# Fitting a nanobody to the strands and loops of a DUF503 protein

How does one binding surface satisfy greasy side chains, charges of both signs and bare backbone at once? That is the problem at this site on a bacterial DUF503 domain-containing protein, where every polar group a binder covers must give up water and would benefit from a new partner.

Here is the target: MIIGVCTIDLYLAESGSLKSKRQILRAIKDRIQSDFNVSVSEIDHHDLWQRATLGVAIVSTDVRFANRVLNKVVDLVGKEPRAEILQWALEIR

And here is our starting nanobody: DVQLVESGGGLVQPGGSLRLSCAASGDTSGILDMGWYRQAPGKQRELVATISGAGYTQYADSVKGRFTISRDNAKNTVYLQMNSLRPEDTAVYYCNALKRLGRYRAPYYWGQGTLVTVSS

Structures and outcomes alike are computed, with each effect on binding inferred from a modelled complex rather than measured. Numbering is sequential along each chain and follows no antibody scheme.

At the outset, L32 and D33 of the nanobody's CDR1 meet target Y11. CDR2 reaches the target loops around E14 and W49, while CDR3 lies along the target strand from E84 to W88 and also touches target R51. Each variant is built on the best design so far, the parent sequence, and compared with it.

## 1. Y56->E, L98->A and R105->W

With Y56->E, L98->A and R105->W, predicted affinity is much lower. In the parent, Y56 rests against target E14 and G16, L98 covers target Y11 and L86, and R105 pairs its backbone with target L86. The variant has no reliable pose. Charge repulsion at position 56 or lost packing at 98 could contribute, but we cannot separate them.

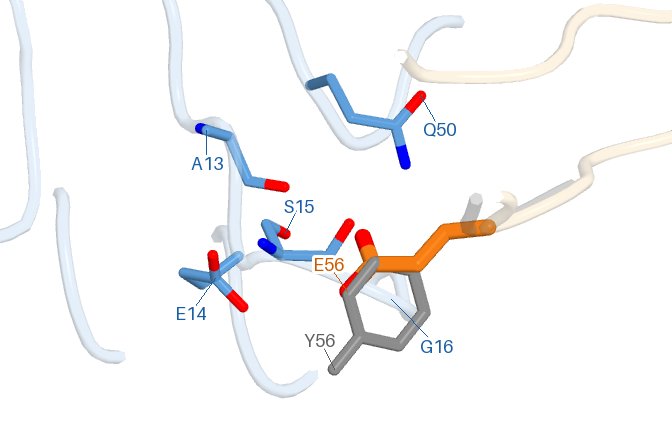
Y56->E, laid onto the parent's pose near target E14 and G16, with the old side chain gray, the new one orange and target residues blue. Dashes in these pictures mark polar contacts in a single prediction; the text counts only contacts that most of the models share.

## 2. Y56->L

The CDR2 swap Y56->L is predicted to be tolerated, with little change either way. Leucine keeps the contact with target E14 and gives up the one with G16, so the aromatic ring seems dispensable here. The parent sequence stays.

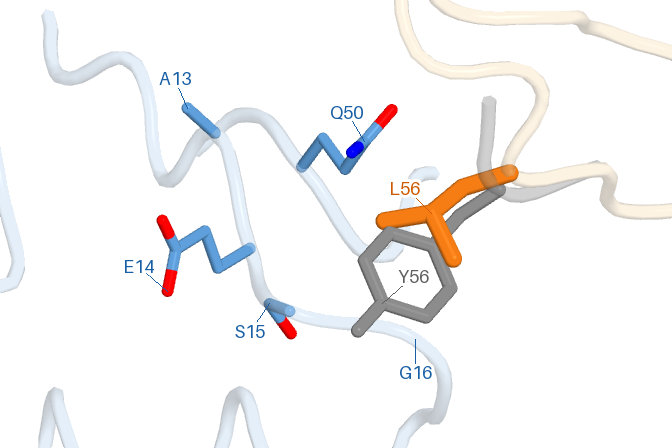
Y56->L beside target A13 through G16 and Q50.

## 3. G102->A and Y108->D

Together, G102->A and Y108->D in CDR3 are expected to enhance affinity. Where tyrosine hydrogen-bonds to target R51 and leans against it, aspartate forms a salt bridge. L98 now reaches that arginine too, and A106 gains a backbone hydrogen bond with target L86. Position 102 has no steady contact before or after, so charge pairing is the likelier explanation, though alanine could stiffen the loop. Both swaps are carried forward.

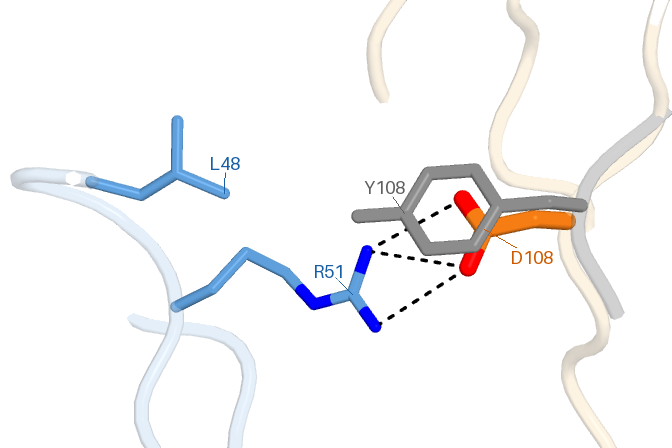
Y108->D with target L48 and R51.

## 4. Q58->Y

Q58->Y is predicted to destabilize the complex severely. This CDR2 glutamine hydrogen-bonds to the backbone of target D47 and W49 and lies against the tryptophan. With tyrosine, no dependable pose emerges. An amide can both donate and accept hydrogen bonds, and a bulky phenol probably cannot reproduce its geometry.

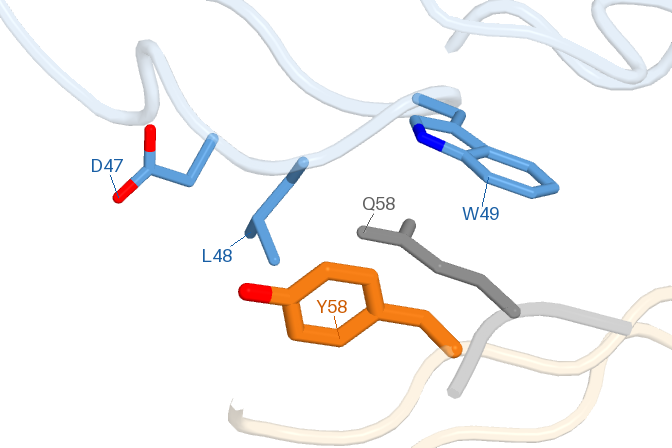
Q58->Y with target D47, L48 and W49.

## 5. D33->L, Y104->H and R105->Q

The variant carrying D33->L, Y104->H and R105->Q outperforms its parent in silico. Position 33 trades contact with target Y11 for packing against R51. H104 still sits against target I85 and W88 and adds a hydrogen bond to the latter, while Q105 preserves the backbone pairing with target L86.

Elsewhere, framework L47 reaches target D47, and Y56 hydrogen-bonds to target E14. The benefit cannot be assigned to one swap, and all three enter the parent sequence.

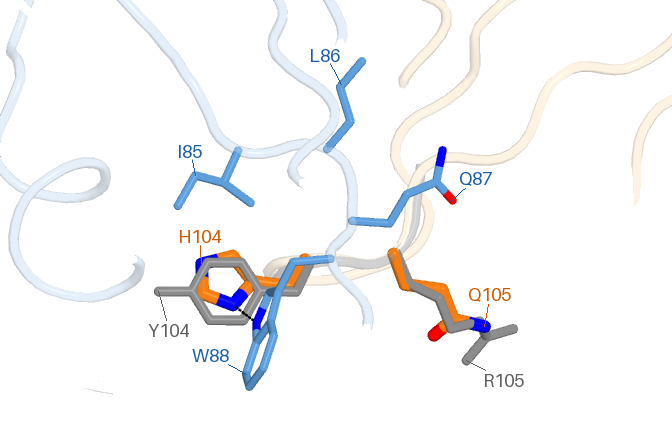
Y104->H and R105->Q along target I85 through W88.

## 6. L32->K, T57->H and L98->F

Combining L32->K, T57->H and L98->F is predicted to be highly damaging. K32 keeps its contacts with target Y11 and adds a salt bridge to E84, while H57 only grazes the target loops. F98 retains target R51 and L86 but loses Y11. Other contacts rearrange, appearing at target Q50 and disappearing between H104 and target I85. A new salt bridge, it seems, need not compensate for a shifted interface.

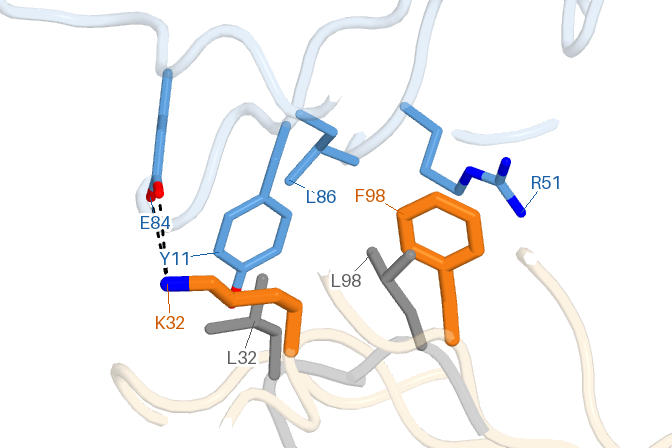
L32->K and L98->F among target Y11, R51, E84 and L86.

## 7. Q58->L, R100->H and A106->E

Predicted affinity falls steeply with Q58->L, R100->H and A106->E. The nanobody cannot be placed with confidence, so we reason from the parent. Leucine lacks the amide that Q58 offers the target backbone, histidine is a poor substitute in R100's salt bridge to target E84, and glutamate puts charge where A106 meets target L86. Any of these could matter.

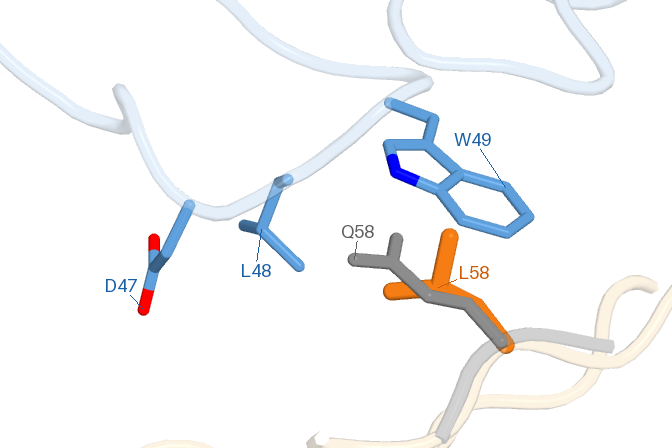
Q58->L, laid onto the parent's pose beside target D47, L48 and W49.

## 8. Q58->Y

On the current parent, Q58->Y is again expected to reduce affinity sharply. Glutamine's hydrogen bonds to the backbone of target D47 and W49 give way to an uncertain pose. Seeing this on two backgrounds strengthens the case for the amide.

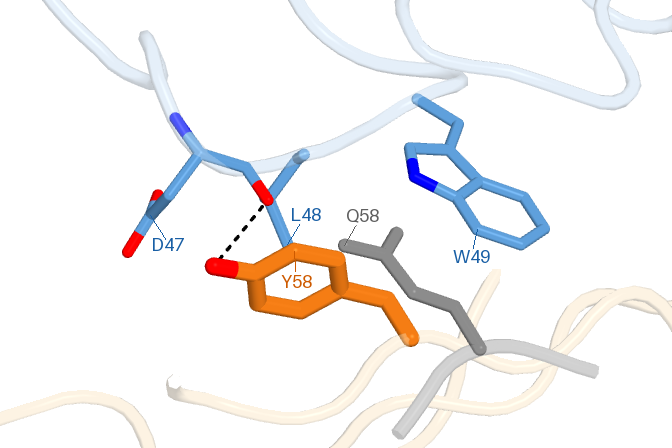
Q58->Y at the target loop from D47 to W49.

## 9. A106->V

A106->V underperforms badly in silico. Valine still touches target L86, but the backbone hydrogen bond to it disappears, as do the hydrogen bonds from H104 to target W88 and from Y56 to target E14. Branching so near the main chain may push CDR3 out of alignment with the strand.

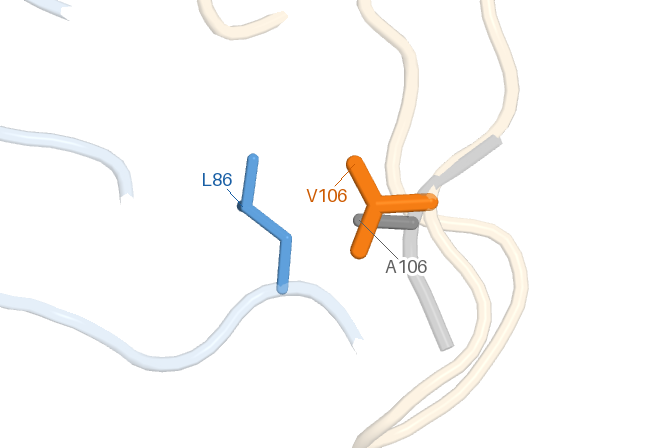
A106->V against target L86.

## 10. S52->D and L98->F

The pair S52->D and L98->F is predicted to destabilize the complex greatly. In the parent, S52 brushes target Y11 and Q50, and L98 nestles among target Y11, R51 and L86. The variant has no trustworthy pose, so an unpaired charge and an oversized ring both remain suspects.

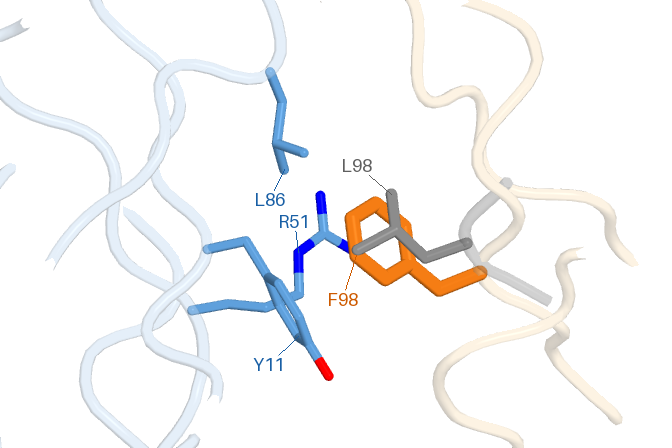
L98->F with target Y11, R51 and L86.

## 11. L32->Y and R100->S

For L32->Y with R100->S, predicted affinity is far lower. Serine cannot replace arginine's salt bridge to target E84, and tyrosine adds bulk where L32 meets target Y11. Without a well-defined pose, we cannot apportion the loss.

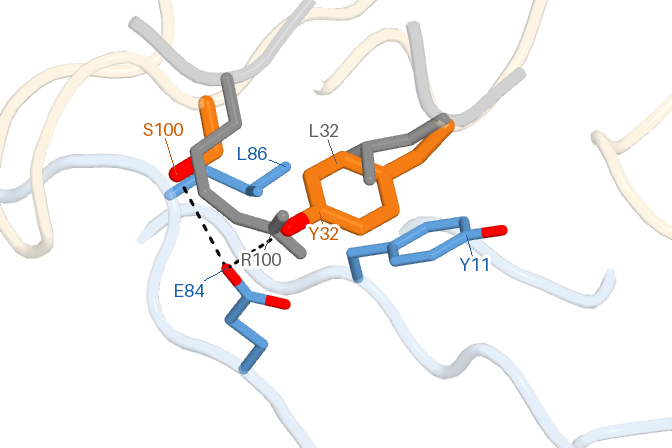
L32->Y and R100->S near target Y11, E84 and L86.

## 12. L32->Y, L98->F and R100->H

Swapping in L32->Y, L98->F and R100->H is expected to reduce affinity drastically. Both leucines beside target Y11 become aromatic, and target E84 loses its arginine partner. Crowding and weaker charge pairing are plausible causes, although the modelled complex is too uncertain to show either.

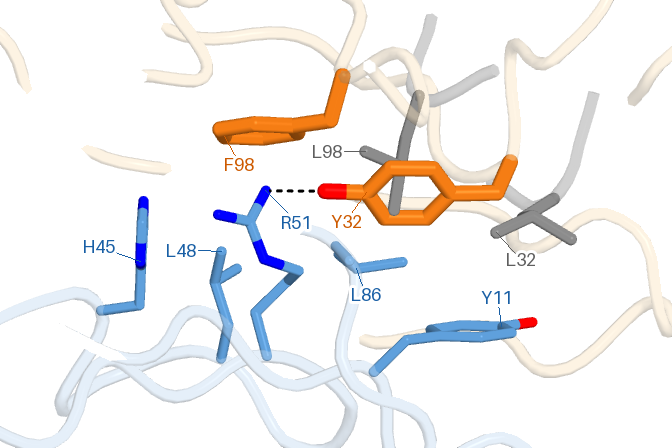
L98->F and L32->Y with target Y11, H45, L48, R51 and L86.

## 13. Q58->F and A106->S

Q58->F with A106->S is predicted to be very damaging, and no convincing pose results. Phenylalanine's side chain cannot hydrogen-bond to the backbone of target D47 and W49, which fits the other results at position 58. Serine also brings a hydroxyl to the nonpolar contact with target L86, at an unknown cost.

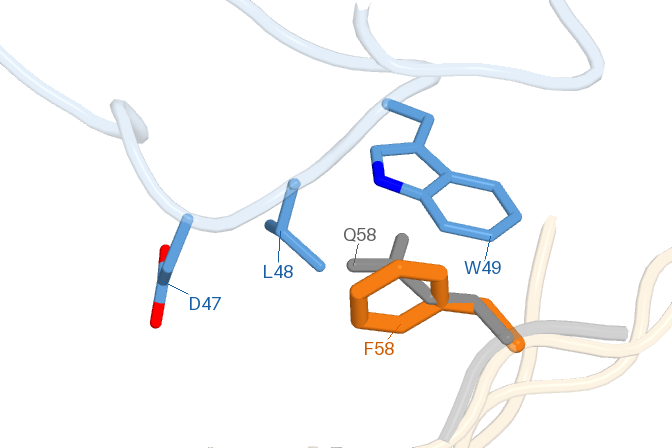
Q58->F, laid onto the parent's pose near target D47, L48 and W49.

## 14. A106->Y, P107->N and D108->T

With A106->Y, P107->N and D108->T, the variant underperforms in silico. Y106 spreads over target D9, L86 and Q87 and hydrogen-bonds to D9, but loses the backbone pairing with L86. Position 107 still makes no lasting contact, and T108 only skims target R51, with the salt bridge gone. Tyrosine's new contacts may soften those losses.

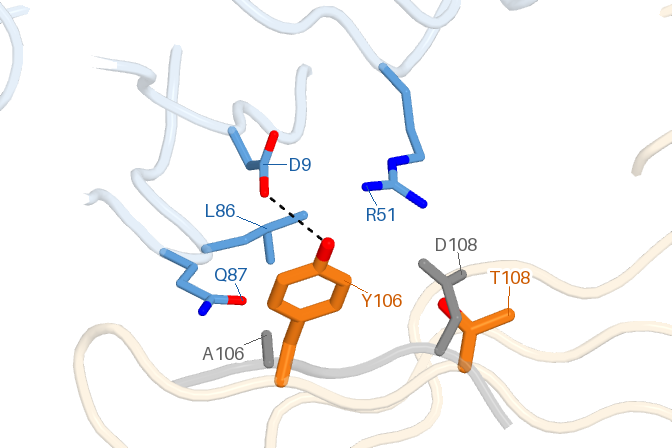
A106->Y and D108->T with target D9, R51, L86 and Q87.

## 15. T50->P, Y56->L and D108->H

T50->P, Y56->L and D108->H leave predicted affinity much lower. P50 settles against target L48, and L56 exchanges the hydrogen bond to target E14 for packing against E14 and Q50. H108 makes only glancing contact with target H45 and R51, while L33 and L98 also let go of that arginine. This loss around target R51 may be the cause, though proline could also distort CDR2.

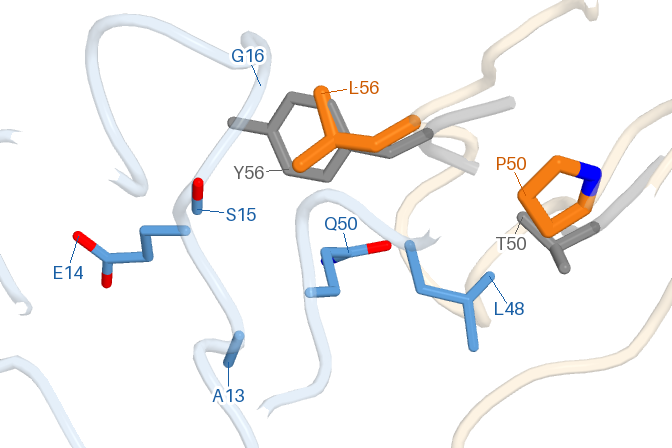
Y56->L and T50->P near target E14, G16, L48 and Q50.

## 16. A54->S, R103->N and Q105->R

The combination of A54->S, R103->N and Q105->R is predicted to destabilize the complex markedly. S54 scarcely reaches target A13, and position 103 has no steady contact either way. R105 loses the backbone bond to target L86, and H104 loses its packing with target I85 and its hydrogen bond to W88. Yet R105 makes that backbone bond in the starting design, so its context probably matters.

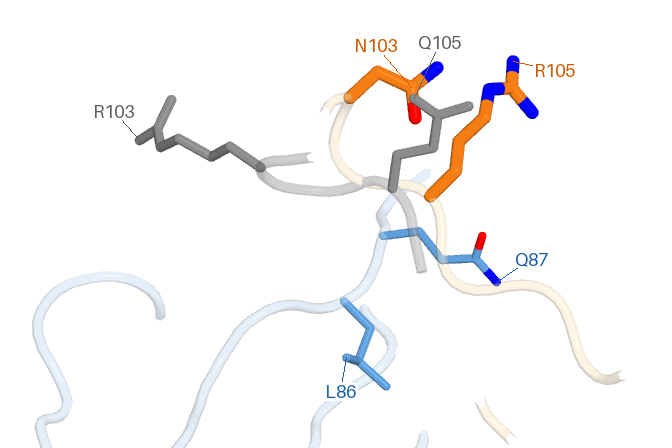
Q105->R and R103->N with target L86 and Q87.

## 17. L32->Y

On its own, L32->Y is expected to reduce affinity greatly. Tyrosine keeps the contacts with target Y11, extends to E84 and L86, and hydrogen-bonds to E84. Meanwhile, L33 leaves target R51, and H104 loses target I85 and its hydrogen bond to W88. The larger ring appears to gain its contacts at the expense of others.

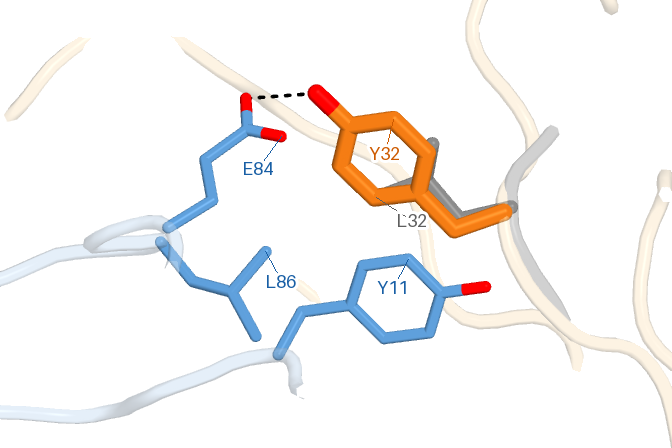
L32->Y among target Y11, E84 and L86.

## 18. Y56->L

On this parent, Y56->L is predicted to be advantageous. Tyrosine's hydrogen bond to target E14 gives way to leucine resting against target G16. Glycine leaves its backbone accessible, which may suit a compact nonpolar neighbour, but the contacts do not fully explain why a swap that is neutral in variant 2 helps here. It is carried forward.

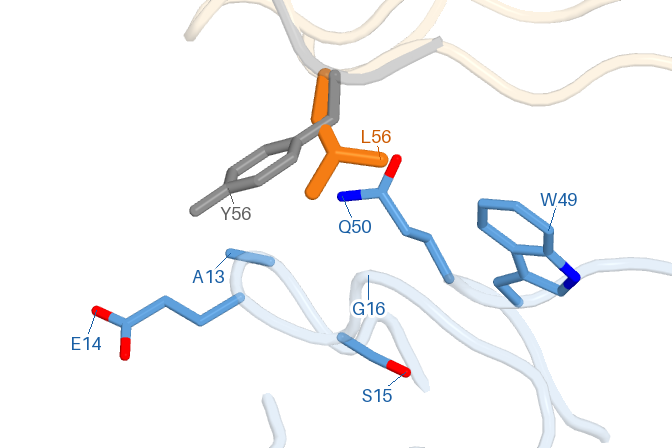
Y56->L beside target A13 through G16, W49 and Q50.

## What this target wants

The best design combines D33->L, Y56->L, G102->A, Y104->H, R105->Q and Y108->D. Its interface is confidently modelled, and its predicted affinity is far higher than the starting nanobody's.

Here is its sequence: DVQLVESGGGLVQPGGSLRLSCAASGDTSGILLMGWYRQAPGKQRELVATISGAGLTQYADSVKGRFTISRDNAKNTVYLQMNSLRPEDTAVYYCNALKRLARHQAPDYWGQGTLVTVSS

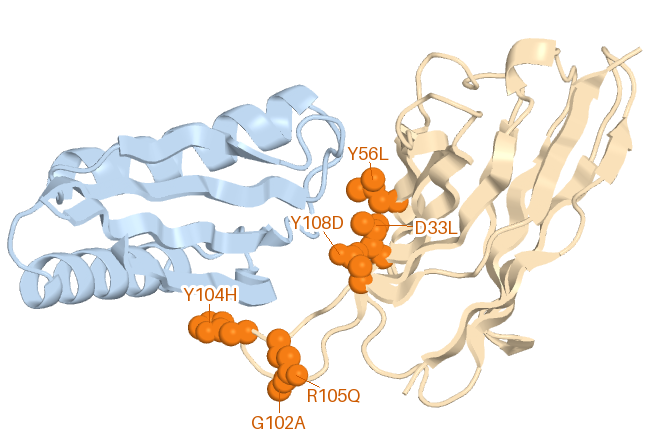
The whole final complex, with the target pale blue, the binder pale orange and side chains that differ from the start as orange spheres.

The predictions favor a binder that satisfies the target's backbone. That means glutamine at 58 for the target's D47 to W49 loop, and main-chain pairing from positions 105 and 106 to target L86, with alanine at 106. Alongside, H104 offers target W88 both a ring and a hydrogen bond.

They also favor complementary charges, with D108 facing target R51 and R100 facing target E84, although neither position is changed in isolation. Leucine suits the packing positions: 32 against target Y11, 33 against R51, 98 against R51 and L86, and, in this background, 56 against G16.

The clearest things to avoid are tyrosine at 58 or 32 and valine at 106. Other nonpolar residues at 58 and phenylalanine at 98 also look unfavorable, though only tried alongside other swaps. In these models, a new contact is worth having when the rest of the interface can stay in place.